Scientist: This site on the bacterial large ribosomal subunit protein uL6 mixes nonpolar helix surface with amides and charged side chains. How can a small helical binder cover the first while satisfying the rest?

The target is: MSRIAKYPVVVPSGVEVTITSDNIRVKGPLGELNQPLSGDVAIKHEDGKLTFAKTNDTRHAQAMSGTIRALVNNMVIGVSKGFERRLTLVGVGYRAQVQGTNLKLELGFSHDVVHPLPAGIKAECPSQTEIVIKGFDKQAVGQVAAKIRGYRPPEPYKGKGVRYADEHVVIKEVKKK

The starting minibinder is: EISYQDFFIAEGRRRIQDPELRERFIKLVESGDLIGAFKAYAEVRGDYDTTEEFLEDFLEAEQ

Modelled complex:
């Protein structure tokens, strides 16, 4: 049994779980998510917990049991508490602003970048240089944050660009100043 | 019932938003390079924690 699959997922109050042979549906205050299942993993919902067990002795069933547990754990957290990813902008004149369901970025290009936010994703700008991406789907939050960073990633000389708030950016010393 | 490769190909089609990364991920899975596929996926997600859990569990099963 996978090390990760041993640990039950606690289902908090307000979260509903529906398990079928080919899907697990997790619904909470913030949203609803579905995860297709393979036949290699059996999920049981007892005493407010989800447990995950391989259905056969194959190496794939062992790996899949841990994988499904990790995915379902994120679904439970996401629909109950939510996820967020924070970004900062570094550079003179770099700014971010929420405009309805779009995120507008001024990143020193000849034009502004306007990024449409997908359903279930919200953005906040606590300041003109800070972005908080929020949602109930961890993977979707991460993908949106990565795309926004990708419009102008940090460059190695002054660190100008969009970075994760907790990202360490290595600045190269220029010997021939 | 469903092979490990078929599962991750379907997940890549369902979950990866960027079409170029989706194609790259699926090709890596089809070639049997799951480590390469998950590394490419981690770059797009910007979240190593969940990806490291996937890789750790998968590598234990393959070893």
């Amino acid at each position: 049994m996978s090390r990760i699959a041993k640990y039950p997922v606690v289902v908090p109050s307000g979260v509903e779980v529906t398990i079928t042979s080919d899907n697990i549906r997790v619904k909470g205050p913030l949203g609803e998510l579905n995860q297709p299942l393979s036949g290699d993993v059996a999920i049981k919902h007892e005493d407010g917990k989800l447990t995950f067990a391989k259905t056969n002795d194959t190496r794939h069933a062992q790996a899949m049991s841990g994988t499904i547990r990790a995915l379902v754990n994120n679904m439970v957290i996401g629909v109950s508490k939510g996820f967020e990813r924070r970004l900062t902008l570094v550079g003179v004149g770099y700014r971010a602003q929420v405009q309805g369901t779009n995120l507008k970025l001024e990143l020193g290009f000849s034009h502004d970048v306007v990024h449409p936010l997908p359903a279930g994703i919200k953005a906040e700008c606590p300041s003109q240089t800070e972005i908080v991406i929020k949602g109930f789907d961890k993977q979707a939050v991460g993908q949106v944050a990565a795309k926004i960073r990708g419009y102008r990633p940090p460059e190695p000389y002054k660190g100008k660009g969009v970075r994760y708030a907790d990202e360490h950016v290595v600045i190269k010393e220029v010997k021939k100043k | 019932e469903i092979s490990y490769q078929d599962f991750f190909i379907a997940e890549g089609r369902r979950r990866i938003q960027d079409p170029e990364l989706r194609e790259r991920f699926i090709k890596l899975v089809e070639s049997g390079d799951l480590i390469g596929a998950f590394k490419a996926y981690a770059e797009v997600r910007g979240d190593y924690d969940t990806t490291e859990e996937f890789l750790e569990d998968f590598l234990e099963a393959e070893q």

Colleague: The structures are computer models, and every effect on binding is predicted from them rather than measured. We compare each design with the reference, the best design so far.

Scientist: How would you tag D18G/V44E/E56H: better, worse or tie?

Colleague: Far worse, by prediction. Binder E56 pairs with target R3, while V44 grazes target Q143 and A146. Giving up a salt bridge and adding charge near that helix may both hurt, but the variant has no reliable pose.

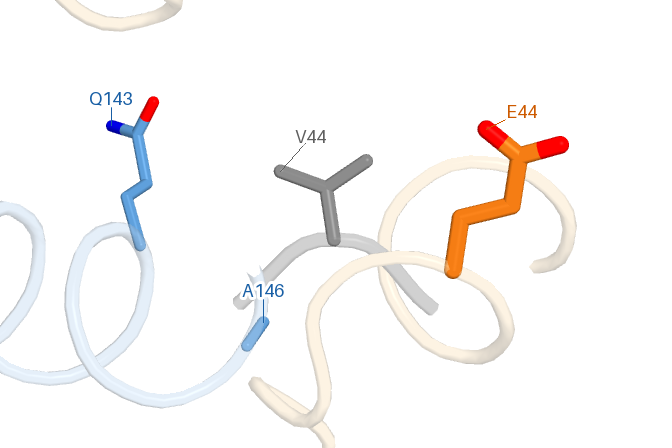
V44E overlaid on the reference pose near target Q143 and A146, with the old side chain gray, the new orange and the target blue. Here and below, any dashes link polar atoms that lie close in one sampled model; the text follows the consensus of the predictions, so the two can differ.

Scientist: Does E1R/F7T/R15G give better affinity?

Colleague: No, far poorer predicted affinity. Binder F7 rests on target M64 and I68, and R15 bonds to target D137, Q139 and Q143. The new placement is uncertain, but threonine and glycine probably cannot reach as far.

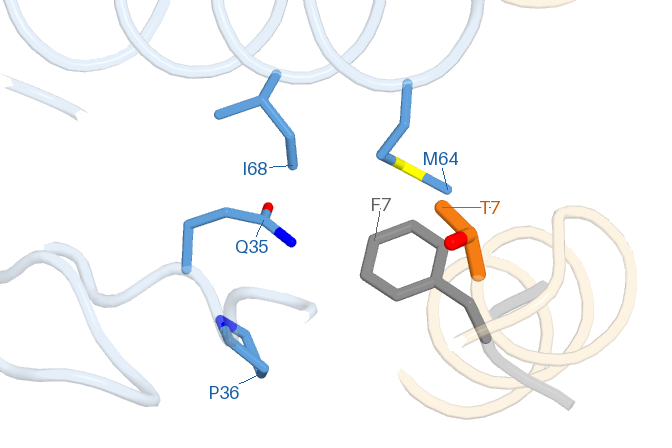
F7T overlaid on the reference pose near target M64 and I68.

Scientist: Would Y4Q/Q17V/D18L/Y41G compromise the hold?

Colleague: Yes, severely, the prediction says. The binder gives up Y4, which covers target H60 and M64, and Y41, which hydrogen-bonds to target Q139. Losing those rings could matter, though no dependable complex emerges.

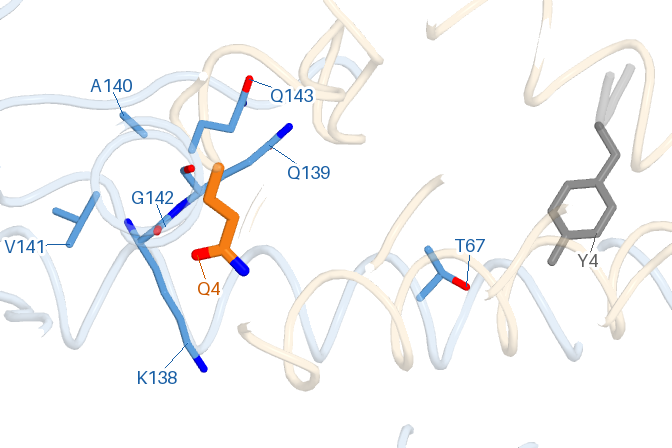
Y4Q overlaid on the reference pose, with target T67, Q139 and Q143 drawn.

Scientist: Give me a call on R15N/Q17Y/Y41V/D57N: keep, cut or indifferent?

Colleague: Cut; predicted binding worsens greatly. Asparagine cannot reproduce binder R15's salt bridge to target D137, nor valine Y41's hydrogen bond to target Q139. With the pose unresolved, these are only suspects.

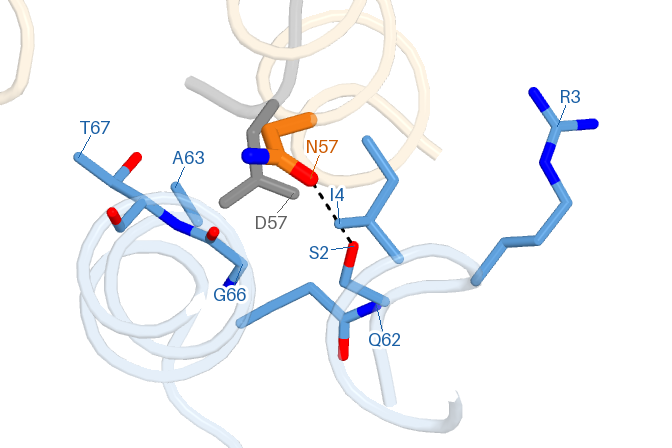
D57N near target A63, G66 and T67.

Scientist: What's E11R/Q17E/V44A/D57R likely to do to binding?

Colleague: It is expected to diminish it sharply. Binder E11 hydrogen-bonds to target Q35, and D57 sits against target A63 and G66. Long arginines may crowd these spots, but their placement is unknown.

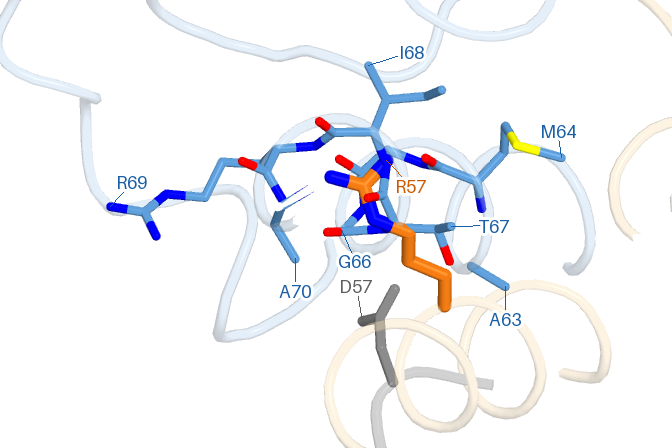
D57R overlaid on the reference pose near target A63, G66 and T67.

Scientist: Should F8Q/R45P/E53M/F58I bind worse than the reference?

Colleague: Yes, far worse as modelled, with no settled pose. Glutamine puts a polar group where binder F8 covers target M64 and T67, and proline may distort the binder's third helix.

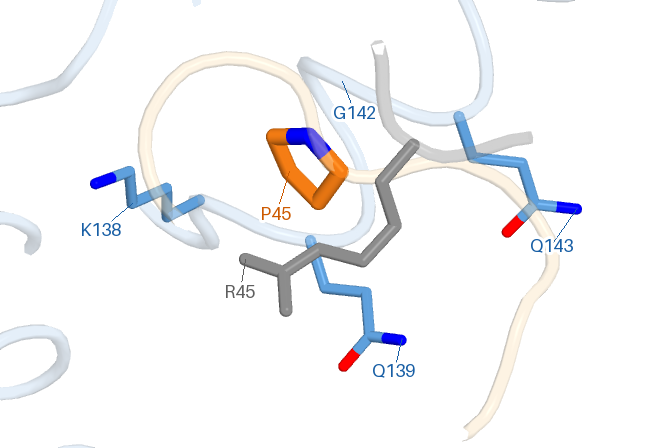
R45P near target Q139, G142 and Q143.

Scientist: Better, worse or tie for R15K/E43R/G46Q/E62V?

Colleague: Much worse, by prediction. Lysine keeps binder R15's charge but lacks its branched hydrogen-bonding tip for target D137 and Q139. Replacing G46 might also strain the binder's loop. The complex is too uncertain to decide.

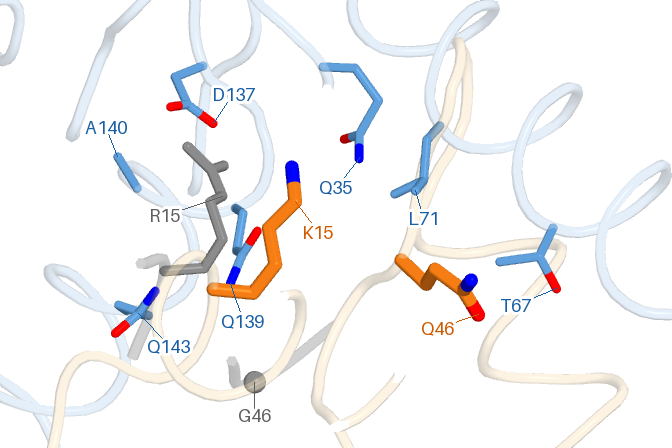
R15K/G46Q overlaid on the reference pose, with target D137, Q139 and Q143.

Scientist: Does D18I/R45K/D49F/E56K improve affinity?

Colleague: No, computed affinity is poorer. Binder E56 pairs with target R3, so lysine could turn attraction into repulsion, although the new contacts are unresolved. The starting design remains the reference.

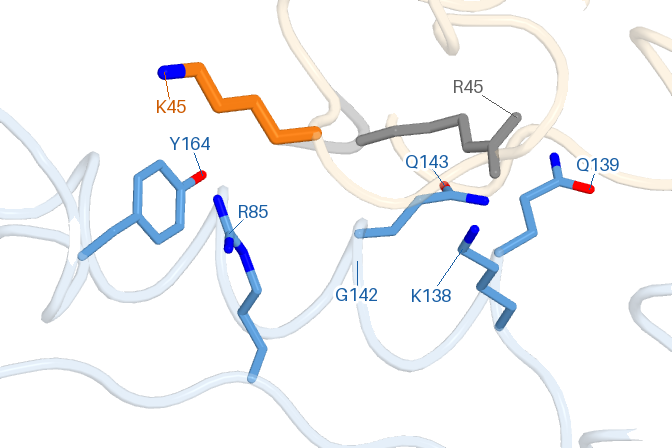
R45K overlaid on the reference pose near target K138, Q139 and Q143.

Scientist: Would Y4I/R45T/E52R/D57A compromise the hold?

Colleague: Unlikely; the predicted hold tightens greatly, and this becomes the reference. Binder A57 trades aspartate's hydrogen bond to the backbone of target G66 for packing there, still touching target A63. A methyl group plausibly fits this close approach without the cost of burying a charge. T45 lies against target G142 and Q143 instead of Q139, I4 keeps tyrosine's partners, and R52 makes no lasting contact. No single replacement can take the credit.

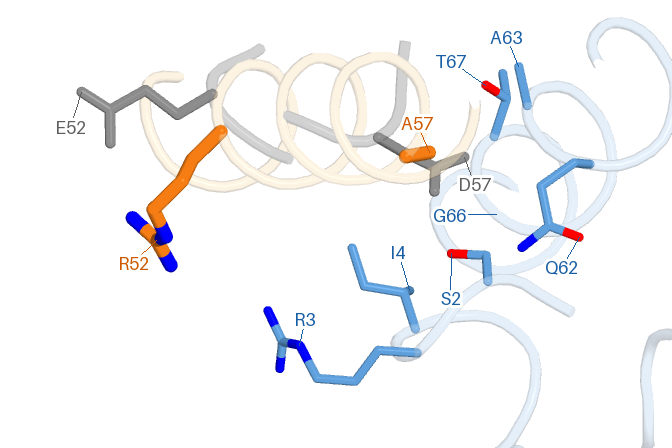
D57A/E52R, with target A63, G66 and T67 drawn.

Scientist: Keep, cut or indifferent on T45Y?

Colleague: Cut; predicted binding worsens. Tyrosine retains threonine's contacts with target G142 and Q143 and adds A146, so the contacts don't explain the loss. Perhaps the ring is awkward to accommodate at the end of the binder's third helix.

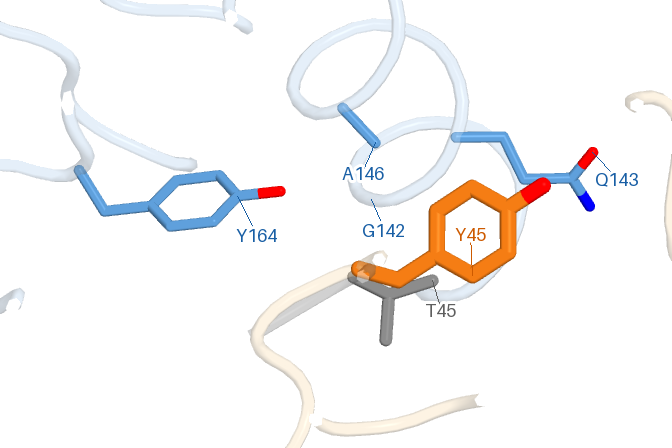
T45Y near target G142, Q143 and A146.

Scientist: What's S3Y likely to do?

Colleague: Likely nothing; predicted binding is about level. Neither serine nor tyrosine at this binder loop position engages the target consistently, so S3 stays.

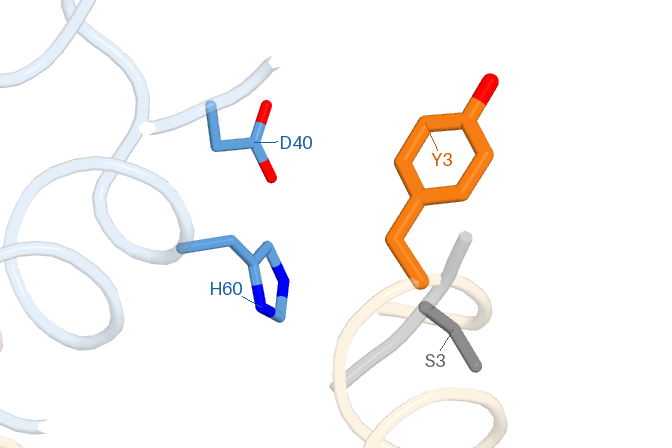
S3Y, with target D40 and H60 drawn.

Scientist: Should F7Q bind worse than the reference?

Colleague: Yes, it is predicted to be far worse. In the binder's first helix, phenylalanine covers target M64 and I68, whereas glutamine keeps only M64. This lone replacement suggests that the patch needs a substantial nonpolar partner, for which an amide is a poor substitute.

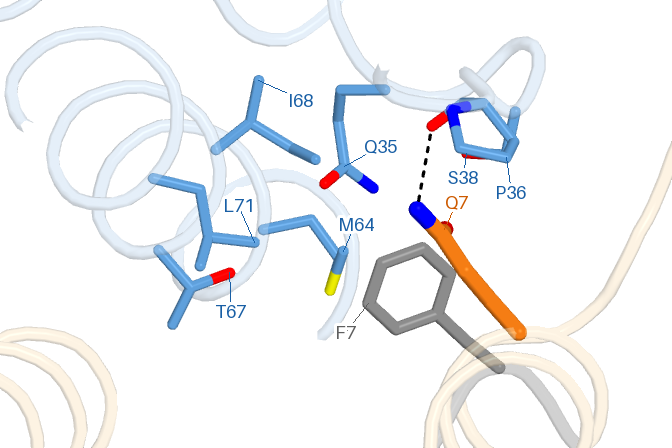
F7Q near target M64, I68 and L71.

Scientist: How would you tag E62Y?

Colleague: Better, as modelled, making it the new reference. Near the binder's C-terminus, glutamate only brushes target R59. Tyrosine lies against R59, hydrogen-bonds to it through its own backbone, and also bonds to the backbone of target H60. The ring probably offers arginine a broad surface to rest on.

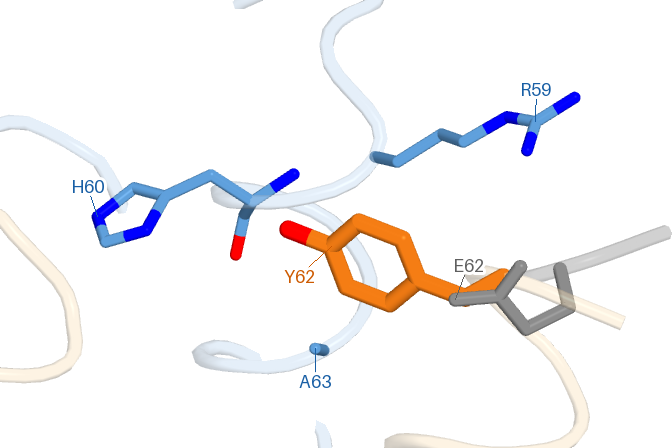
E62Y near target R59 and H60.

Scientist: Does E1G/E11Q/E43K give better affinity?

Colleague: Yes, better predicted affinity, and all three carry forward. Binder Q11 keeps glutamate's hydrogen bond to target Q35 without the charge, while G1 and K43 only skim the target. Binder R15 exchanges a hydrogen bond to target Q35 for a salt bridge to D137. That rearrangement may help, but the individual contributions are inseparable.

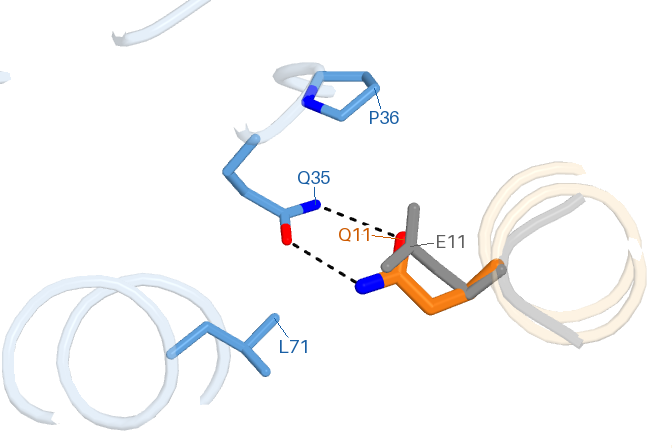
E11Q near target Q35, P36 and L71.

Scientist: Would E60I/A61K/Y62D compromise the hold?

Colleague: Yes, it is expected to weaken. Binder I60 loses glutamate's salt bridge to target K6. K61 merely grazes target R59, where alanine nestles against R59, Q62 and A63, and D62 loses tyrosine's contact with R59. The binder shifts, suggesting that this helix end helps seat it.

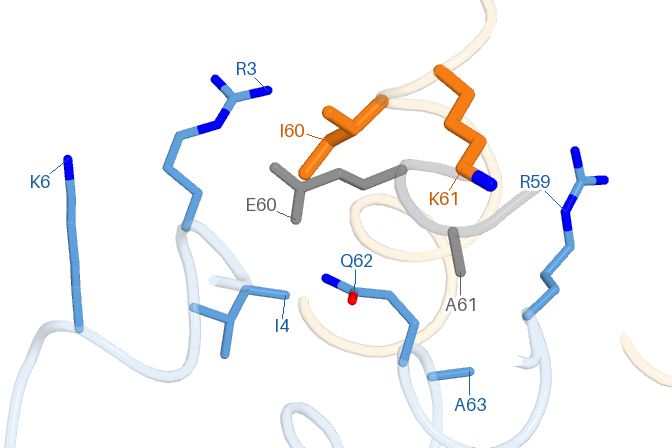
E60I/A61K near target K6, R59, Q62 and A63.

Scientist: Your call on F8L?

Colleague: Cut; modelled binding worsens. Binder F8 rests on target T67, while leucine finds no stable partner. Being nonpolar seems insufficient here without the ring's reach.

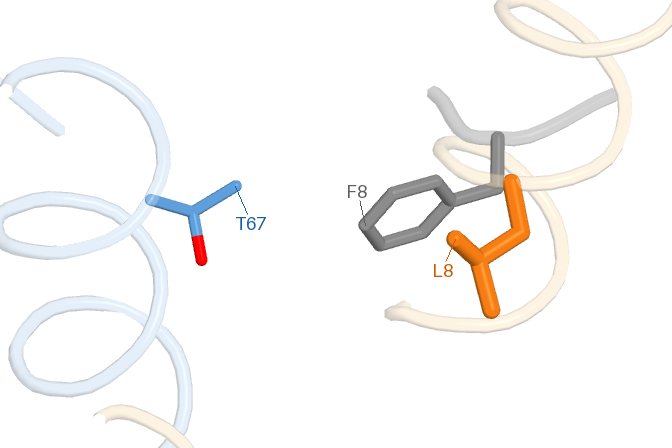
F8L near target T67.

Scientist: What's F7W/Q11A/R52A likely to do?

Colleague: Diminish binding greatly, by prediction. Binder W7 touches target M64 and T67 but loses phenylalanine's contacts with I68 and L71, so a bigger ring may fit less well. A11 also forfeits the hydrogen bond to target Q35, so the blame may be shared. Binder position 52 stays out of contact.

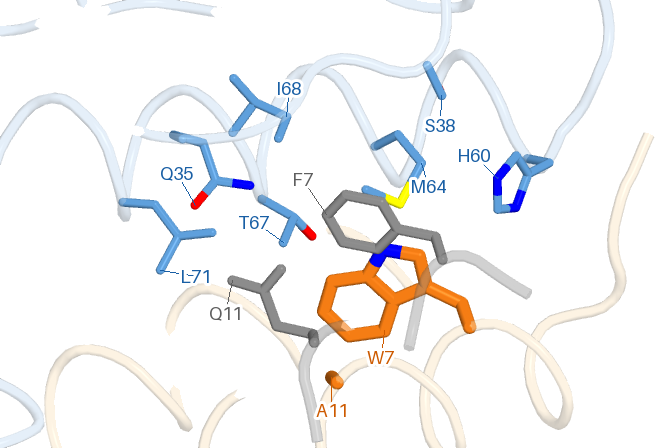
F7W/Q11A near target Q35, M64, T67 and I68.

Scientist: Should I2M/T45R/A57D/Y62E bind worse than the reference?

Colleague: Yes, far worse in the prediction. Binder M2 loses isoleucine's contact with target S38, while R45 touches target Q139 as threonine does. D57 gains a hydrogen bond to target S2 but stops packing against G66, and E62 adds a salt bridge to target R59. Elsewhere, binder T50 loses its bonds to target N74 and K138. The new polar pairings apparently fail to repay a poorer fit of the fourth helix.

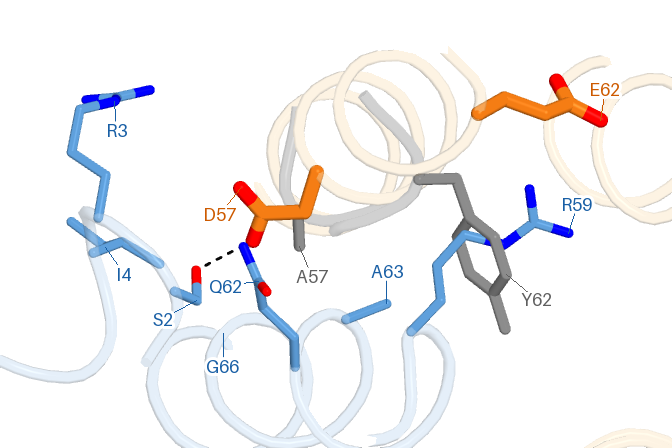
A57D/Y62E near target S2, R59, A63 and G66.

Scientist: Which design is best overall?

Colleague: The one carrying E1G/Y4I/E11Q/E43K/R45T/E52R/D57A/E62Y. It is predicted to bind far better than the start, with a confidently modelled interface.

Its sequence is: GISIQDFFIAQGRRRIQDPELRERFIKLVESGDLIGAFKAYAKVTGDYDTTREFLEAFLEAYQ

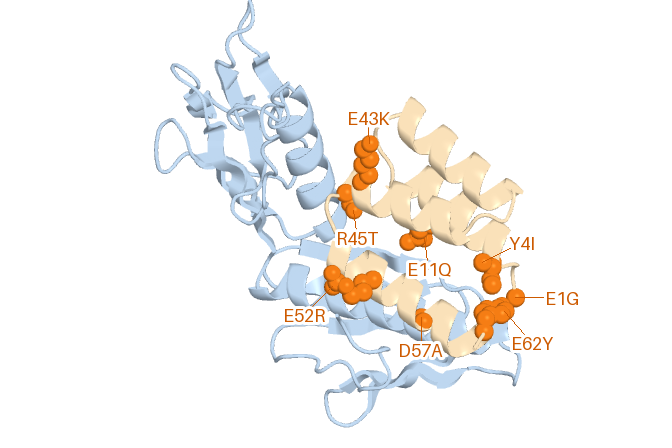
The final complex, with the target pale blue, the binder pale orange and side chains that differ from the start as orange spheres.

Scientist: So what does this target want from a binder?

Colleague: The predictions favor a nonpolar center, with binder F7, F8 and F54 covering the target helix from M64 to L71. Single replacements support phenylalanine at 7 and 8. They also favor tyrosine over glutamate at binder 62, against target R59, and threonine over tyrosine at binder 45.

From grouped replacements, and so less certainly, they favor alanines at binder 57 and 61 beside target A63, and a polar rim: Q11 to target Q35, R15 to target D137 and Q139, and E60 to target K6. They disfavor a polar side chain at binder 7, a shorter one at 8, and probably bulk or charge at 57 and 61, even where that brings a new hydrogen bond.